# Fitting a nanobody to a single-stranded DNA-binding protein

How does a binder grip a surface where exposed aromatic rings lie among charged and polar side chains? Covering the rings sheds water favorably, but any polar group buried along with them needs a new partner. That is the problem posed by a patch of strands and loops on the single-stranded DNA-binding protein of Aeromicrobium.

The target sequence: MFTSTVTIEGRLAQAPQVFDNLTELVVLTNRRTQDTESGEWSNSDTTRYTVKTFKTLATRASDLQSGEKVIVTGAIITETWTDQTTQEPRYKQVLFADAIGRSV

The starting nanobody: QVQLVESGGGSVQAGGSLRLSCAASGTIFSIHTMGWFRQAPGKEREGVAALIPRFDVPYYADSVKGRFTVSLDNAKNTVYLQMNSLKPEDTALYYCAAANGVRRGFERYGNYDYWGQGTQVTVSA

In silico complex, binder last:
């Protein structure tokens, strides 16, 4: 079996969304780059990760706050469903978290 | 494509036990939730239990907590539903289901992509 195991570092874009069976986070990552001509710094390559947490991790993740810096390890999973209007398959990549830490 | 085959249904007296099995085959690496549903005559299909195999995380409907246990045998790609202390109201056709993700609400049948044919459980008073 092959999986995409990743570690990301970023900030929560919003407060955690808590549900009966999981806590969902949105983590934004980006890269700071410096323009070679102007010397100015900018944010680039912003990536939005939907992170799903389960069990005791979900309970602990519910205490995180918007803007909080975190490191998340886990697996990238492709979830699928059928669009009720078009009857076509839809896909979304999510990160199933194995661990979450606050970054210092 | 995933195929699900239930077995282990039958008739028992109230207070008895049964163990249902659900064997999965095909492209099972994409399965992230396994669930058990049941449908009694004249009623809607309802979620009974579910398991997230990656984390070994079970969920149970309130009506079965403490009596039913869901488990997984990874080597056989088989999910079990151990049903203890059975009651007449547990009489139903039991279905195994599987999903390509973990969606909000384990009990919602619309969240599942694959279904077995069902196995009958009958509990007499």
């Amino acid at each position: 079996m092959f999986t995409s195991t990743v570690t990301i570092e970023g900030r929560l874009a919003q407060a955690p969304q808590v549900f009966d069976n999981l806590t969902e986070l949105v983590v934004l990552t980006n890269r700071r780059t410096q323009d070679t001509e102007s010397g100015e710094w900018s944010n680039s390559d912003t990536t939005r990760y939907t992170v799903k947490t389960f069990k005791t991790l979900a309970t602990r993740a519910s205490d995180l706050q918007s803007g909080e810096k975190v490191i998340v390890t886990g697996a990238i999973i492709t979830e699928t469903w059928t669009d009720q209007t078009t009857q076509e398959p839809r896909y979304k990549q999510v990160l199933f978290a194995d661990a979450i830490g606050r970054s210092v | 494509q995933v195929q699900l085959v239930e077995s282990g249904g039958g008739s028992v007296q109230a207070g008895g036990s049964l163990r249902l099995s659900c064997a999965a085959s095909g492209t099972i690496f994409s399965i992230h939730t396994m669930g058990w549903f049941r449908q009694a005559p004249g009623k809607e299909r309802e979620g009974v239990a579910a398991l997230i195999p990656r984390f070994d995380v079970p969920y149970y409907a309130d009506s079965v907590k403490g009596r039913f246990t869901v488990s997984l045998d990874n080597a056989k790609n088989t999910v079990y539903l151990q049903m203890n202390s059975l009651k007449p109201e547990d009489t139903a056709l039991y279905y195994c289901a599987a999903a390509n993700g973990v969606r909000r609400g384990f009990e919602r049948y619309g969240n599942y992509d694959y279904w077995g044919q069902g196995t009958q459980v009958t509990v007499s008073a």

Every structure and effect on binding here is a computed prediction, plausible perhaps, but never measured. Each round edits the parent, the best design so far. Numbering runs sequentially along each chain, without an antibody scheme, and CDR1 to CDR3 are the nanobody's binding loops.

## Round 1: Asn100→Gln + Arg103→Gly + Gly105→Pro

These CDR3 edits are predicted to be very harmful. In the parent, Asn100 hydrogen-bonds to target Thr80, while the backbones of Arg103 and Gly105 bond to target Asn21. The variant cannot be placed reliably. Adding a flexible glycine and a rigid proline may disturb the loop's shape, though no edit can be singled out.

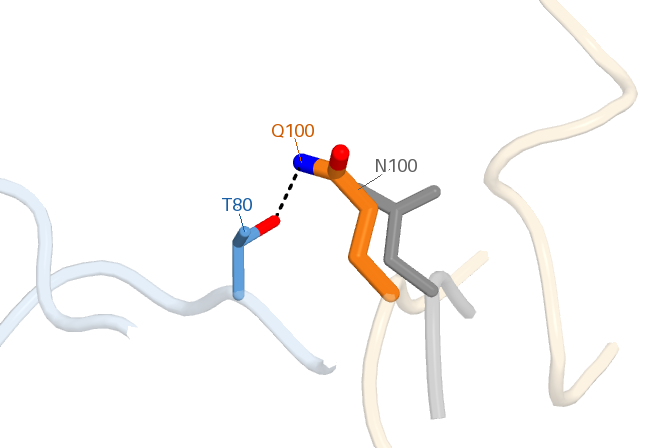
Asn100→Gln beside target Thr80, with the old side chain gray, the new one orange and target residues blue. Each close-up shows one of several predicted models, with close polar atoms joined by dashes; some don't hold up in repeat predictions, and the text doesn't count them.

## Round 2: Tyr59→Ile

This CDR2 edit is expected to reduce affinity. Tyr59 rests against target Asn21 and hydrogen-bonds to its backbone. Isoleucine cannot make that bond, which may matter in this parent, although the variant's position is too uncertain to tell.

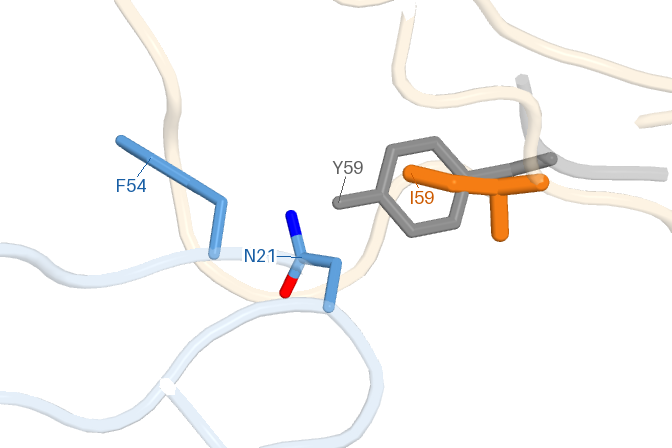
Tyr59→Ile with target Asn21 and Phe54.

## Round 3: Arg104→His

The modelled interface holds about level with this CDR3 edit. Histidine keeps arginine's contact with target Phe19 but gives up the salt bridge to target Glu24, suggesting that the charge pair is dispensable here. With nothing gained, the parent stays.

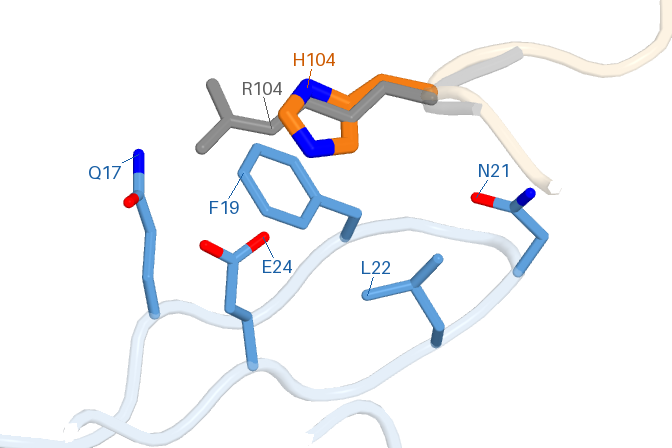
Arg104→His near target Gln17, Phe19 and Glu24.

## Round 4: His32→Arg + Tyr59→Arg + Asn100→Trp

With an edit in each loop, the modelled interface deteriorates sharply. The parent's His32 lies on target Ile77 and Phe96, a nonpolar spot that may suit arginine poorly. The side chains bonding to target Asn21 and Thr80 are replaced too, and no dependable complex emerges to separate these effects.

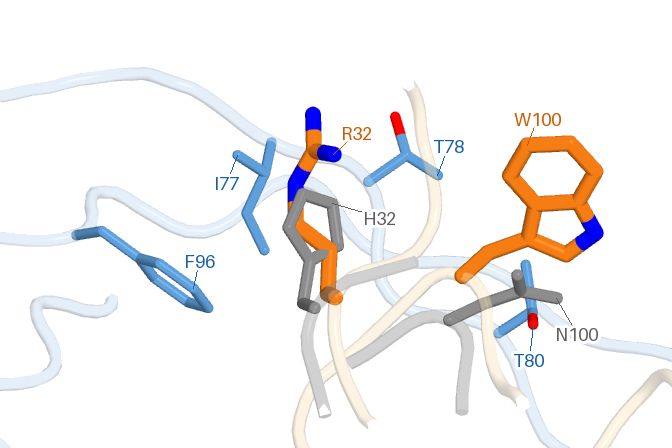
His32→Arg + Asn100→Trp with target Ile77, Thr80 and Phe96.

## Round 5: His32→Tyr + Val102→His + Arg103→Tyr

This combination is expected to reduce affinity greatly. In the parent's CDR3, Val102 nestles against target Phe54 and Phe96 while its backbone bonds to target Lys52 and Glu79. A larger, polar histidine may fit badly there, but the variant's placement is unresolved and either tyrosine could contribute.

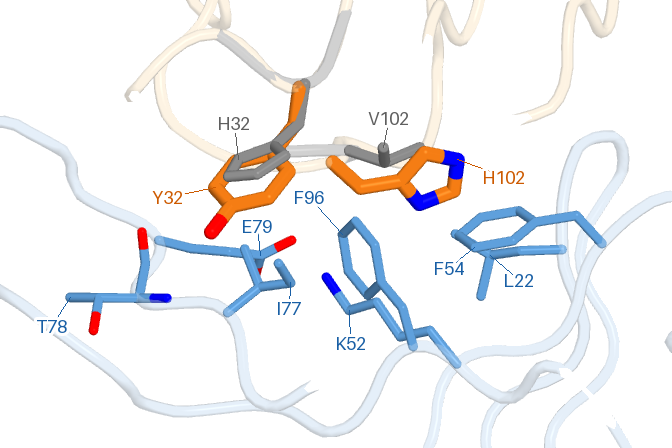
Val102→His + His32→Tyr, laid onto the parent's pose, with target Phe54, Ile77 and Phe96.

## Round 6: His32→Phe

This CDR1 edit is predicted to be helpful and joins the parent. Curiously, Phe32 makes no lasting target contact. Its neighbor Ile31 takes over histidine's place on target Ile77 and Phe96, binder Asn100 gains a bond to the backbone of target Thr78, and binder Phe29 leaves target Met1. The benefit seems indirect, perhaps a resettling of the loops.

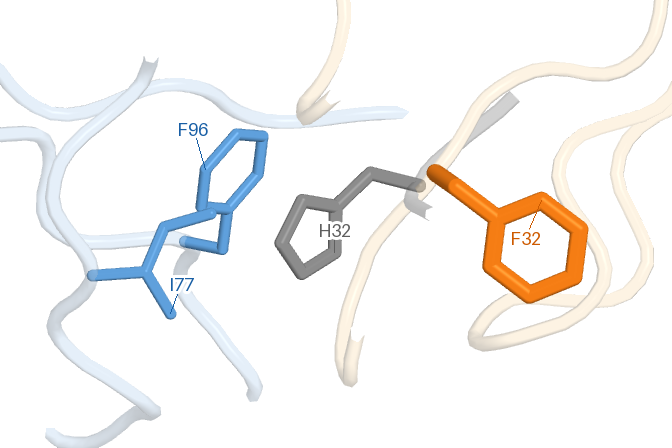
His32→Phe with target Ile77 and Phe96.

## Round 7: Ile28→Thr + Val57→Phe + Phe106→Tyr

The modelled interface deteriorates under these edits. In CDR1, Thr28 loses isoleucine's contact with target Met1. In CDR2, Phe57 meets target Lys55 as valine does, and in CDR3, Tyr106 presses more closely on target Asn21. These modest shifts do not clearly explain the decline.

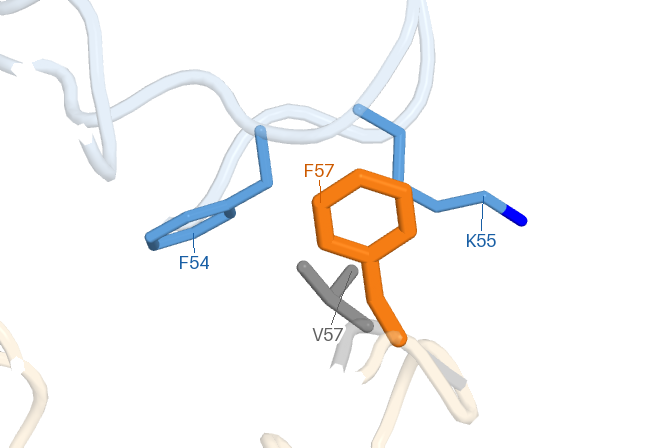
Val57→Phe beside target Phe54 and Lys55.

## Round 8: Phe55→Tyr

Adding a hydroxyl to this CDR2 ring is predicted to be harmless but no real gain, so the parent stands. Either residue lies against target Phe54 and Phe96 and bonds through its backbone to target Lys55. Elsewhere, binder Glu107 no longer sits close to the like charge of target Asp20, without evident benefit.

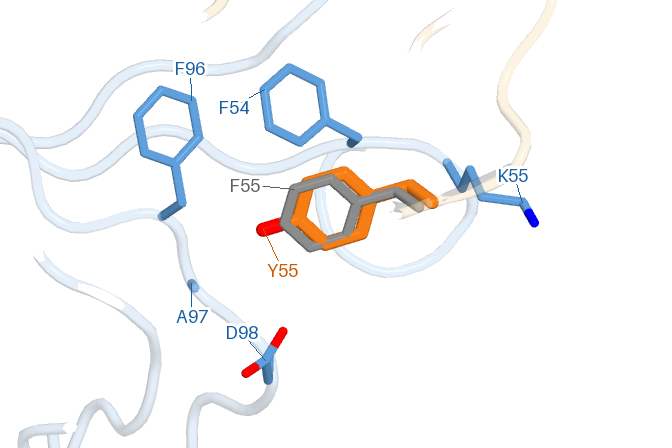
Phe55→Tyr among target Phe54, Lys55, Phe96 and Asp98.

## Round 9: Ile31→Gln + Gly110→Asp + Asp113→Pro

A large loss of affinity is expected from this set. Gln31 keeps target Ile77 but loses target Phe96. In CDR3, Pro113 gives up aspartate's contact with target Trp81 and its bond to the backbone of target Thr82. Binder Tyr59 also releases target Asn21, and binder Asn100 loses its bond to target Thr80. Asp110 gains a backbone bond with target Thr82 and closer contact with target Gln84, apparently too little to compensate.

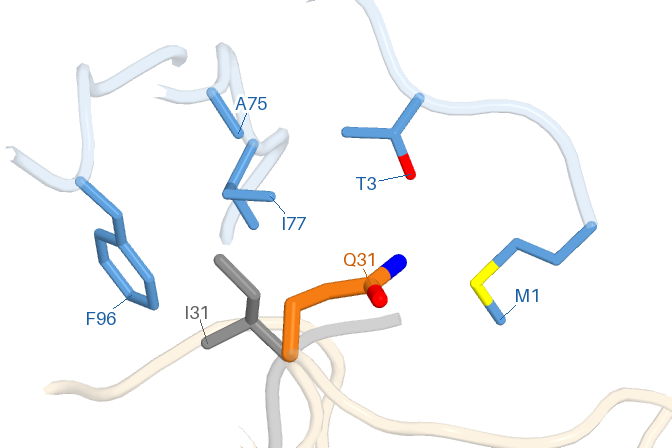
Ile31→Gln with target Ala75, Ile77 and Phe96.

## Round 10: Phe55→Gln

This edit is predicted to be very harmful, leaving no trustworthy binding arrangement. Glutamine puts a flexible, polar chain where a ring covers target Phe54 and Phe96. Since tyrosine is tolerated, the broad aromatic face is probably what position 55 needs.

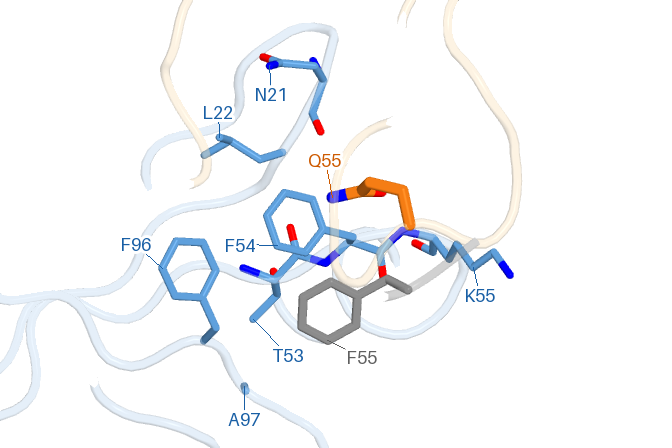
Phe55→Gln, laid onto the parent's pose, near target Phe54, Lys55 and Phe96.

## Round 11: Gly101→Met + Val102→Met + Arg103→Gln

The modelled interface deteriorates severely when this CDR3 stretch is rewritten. In the parent, Gly101 skims target Ile77, Glu79 and Phe96, Val102 meets the target's phenylalanines, and Arg103 leans on target Trp81. Long methionines might crowd this close approach, though the variant has no reliable placement to confirm it.

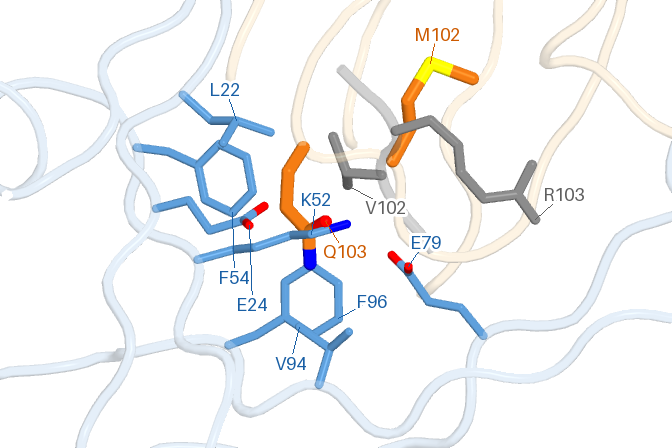
Val102→Met + Arg103→Gln, laid onto the parent's pose, with target Lys52, Phe54, Glu79 and Phe96.

## Round 12: Asp56→Glu + Phe106→Asn + Glu107→Asn

These edits are expected to reduce affinity sharply, and the docking becomes uncertain. The parent's contacts offer little explanation: Asp56 only brushes target Lys55, Phe106 grazes target Asn21, and removing Glu107's charge near target Asp20 should, if anything, ease repulsion.

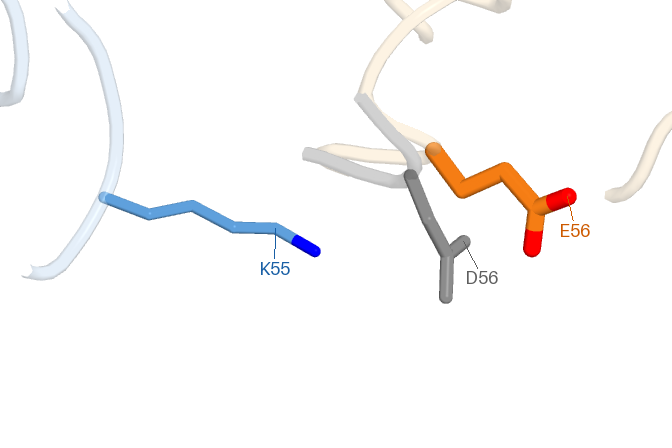
Asp56→Glu beside target Lys55.

## Round 13: Arg54→Ile

This CDR2 edit is predicted to do great harm. Arg54 forms a salt bridge with target Asp98, and with isoleucine the nanobody finds no convincing position. The branched, neutral side chain lacks both arginine's charge and its reach, and either could matter.

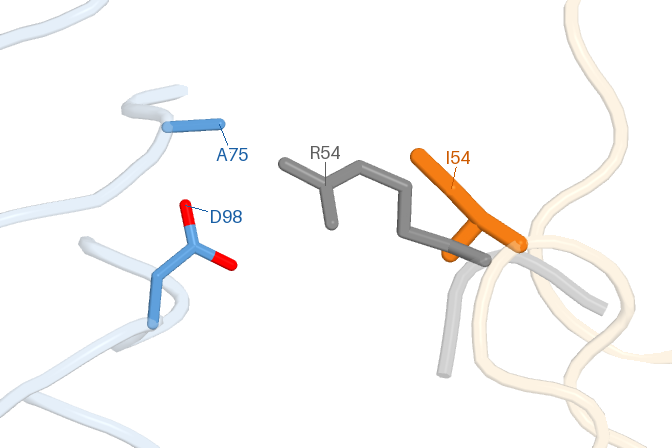
Arg54→Ile, laid onto the parent's pose, with target Ala75 and Asp98.

## Round 14: Ser30→Arg

The modelled interface deteriorates with this CDR1 edit. Serine lightly touches target Met1, Thr3 and Ile77, whereas arginine finds no stable partner. Binder Phe32 replaces Ile31 on target Ile77 and Phe96, and binder Arg54 also reaches that ring. However, binder Phe55 loses its backbone bond to target Lys55, a possible cost of the shift.

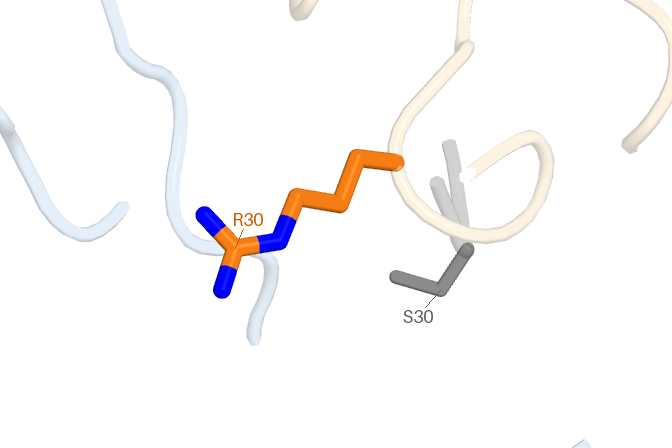
Ser30→Arg, with the parent laid onto the new pose and no target residue near enough to draw.

## Round 15: Phe55→Tyr + Val57→Phe + Gly101→Ala

Together these edits are expected to enhance affinity, and all are carried forward. Tyr55 now hydrogen-bonds to target Asp98 and lies against target Phe54 and Lys55, giving up target Phe96 and the backbone bond to Lys55. Phe57 keeps valine's contact with that lysine, and Ala101 settles against target Glu79, which glycine only skims.

Binder Phe32 again replaces Ile31 on target Ile77 and Phe96, binder Arg54 reaches that ring, and binder Asn100 loses its bond to target Thr78. Tyr55 alone is neutral and Phe57 appears in an earlier losing set, so the gain may come from Ala101 or from the combination.

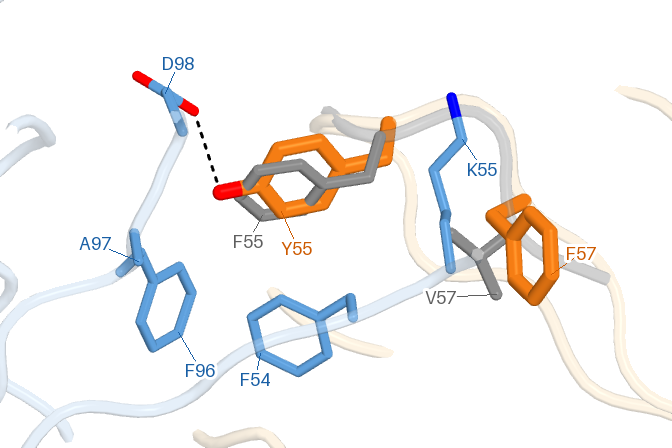
Phe55→Tyr + Val57→Phe with target Phe54, Lys55, Phe96 and Asp98.

## Round 16: Val102→Thr + Phe106→Asn + Asp113→Glu

This CDR3 set is predicted to be highly harmful, and it yields no credible complex. Threonine keeps valine's shape but would bring a hydroxyl toward target Phe54 and Phe96. Asn106 removes a ring now resting on target Asp20 and Asn21, and Glu113 lengthens a side chain fitted to target Trp81 and Thr82. Any of these could be costly.

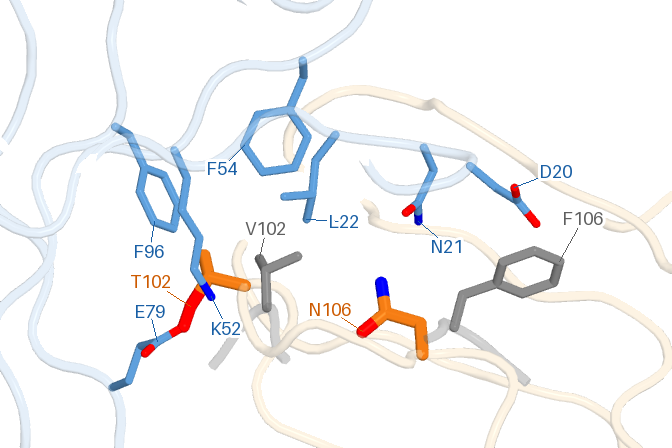
Val102→Thr + Phe106→Asn with target Asp20, Asn21, Phe54 and Phe96.

## Round 17: Tyr59→Ile

On the current parent, this edit improves the modelled interface and is kept. Ile59 loses tyrosine's hydrogen bond but still touches target Asn21, which binder Phe57 now reaches too. The backbones of binder Tyr55 and Asp56 gain bonds to target Lys55, while Tyr55 stops leaning on that lysine.

The same edit is predicted to be harmful in round 2. Plausibly, the smaller side chain lets CDR2 settle favorably only once the intervening edits, perhaps nearby Phe57, are in place.

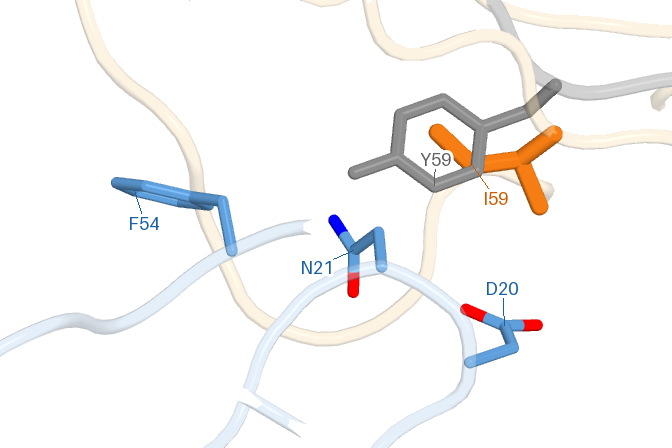
Tyr59→Ile with target Asp20, Asn21 and Phe54.

## The resulting design

The best design comes from round 17 and carries His32→Phe + Phe55→Tyr + Val57→Phe + Tyr59→Ile + Gly101→Ala. Its interface is modelled with confidence and is predicted to be far better than the starting one.

Its sequence: QVQLVESGGGSVQAGGSLRLSCAASGTIFSIFTMGWFRQAPGKEREGVAALIPRYDFPIYADSVKGRFTVSLDNAKNTVYLQMNSLKPEDTALYYCAAANAVRRGFERYGNYDYWGQGTQVTVSA

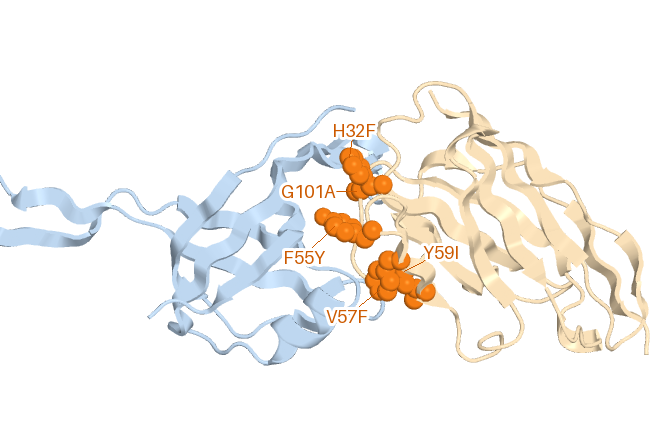
The final complex, with the target pale blue, the nanobody pale orange and side chains that differ from the start as orange spheres.

## What this target wants from a binder

The predictions favor a nonpolar cover over target Phe54, Ile77 and Phe96, supplied by binder Phe32, Ile52, Val102 and an aromatic ring at position 55. They also favor arginine at binder position 54. In the final model it lies on target Phe96 without its earlier salt bridge, while binder Tyr55 bonds to target Asp98. Binder Phe57 and Ile59 extend the cover toward target Lys55 and Asn21, though their value appears to depend on context.

Around this core, the models favor keeping CDR3's hydrogen bonds: Asn100 to target Thr80, the Val102 backbone to target Lys52 and Glu79, the Arg103 and Gly105 backbones to target Asn21, and Asp113 to target Thr82. A small alanine fits at binder position 101, and position 104 accepts arginine or histidine against target Phe19.

The predictions argue against glutamine at binder position 55, isoleucine at 54 and arginine at 30. Prolines in CDR3, bulkier residues at 100 to 102, and polar replacements for Val102 or Phe106 also fare badly, though only combined edits test them. An edit that is disfavored on one parent can deserve another try once its neighbors have changed.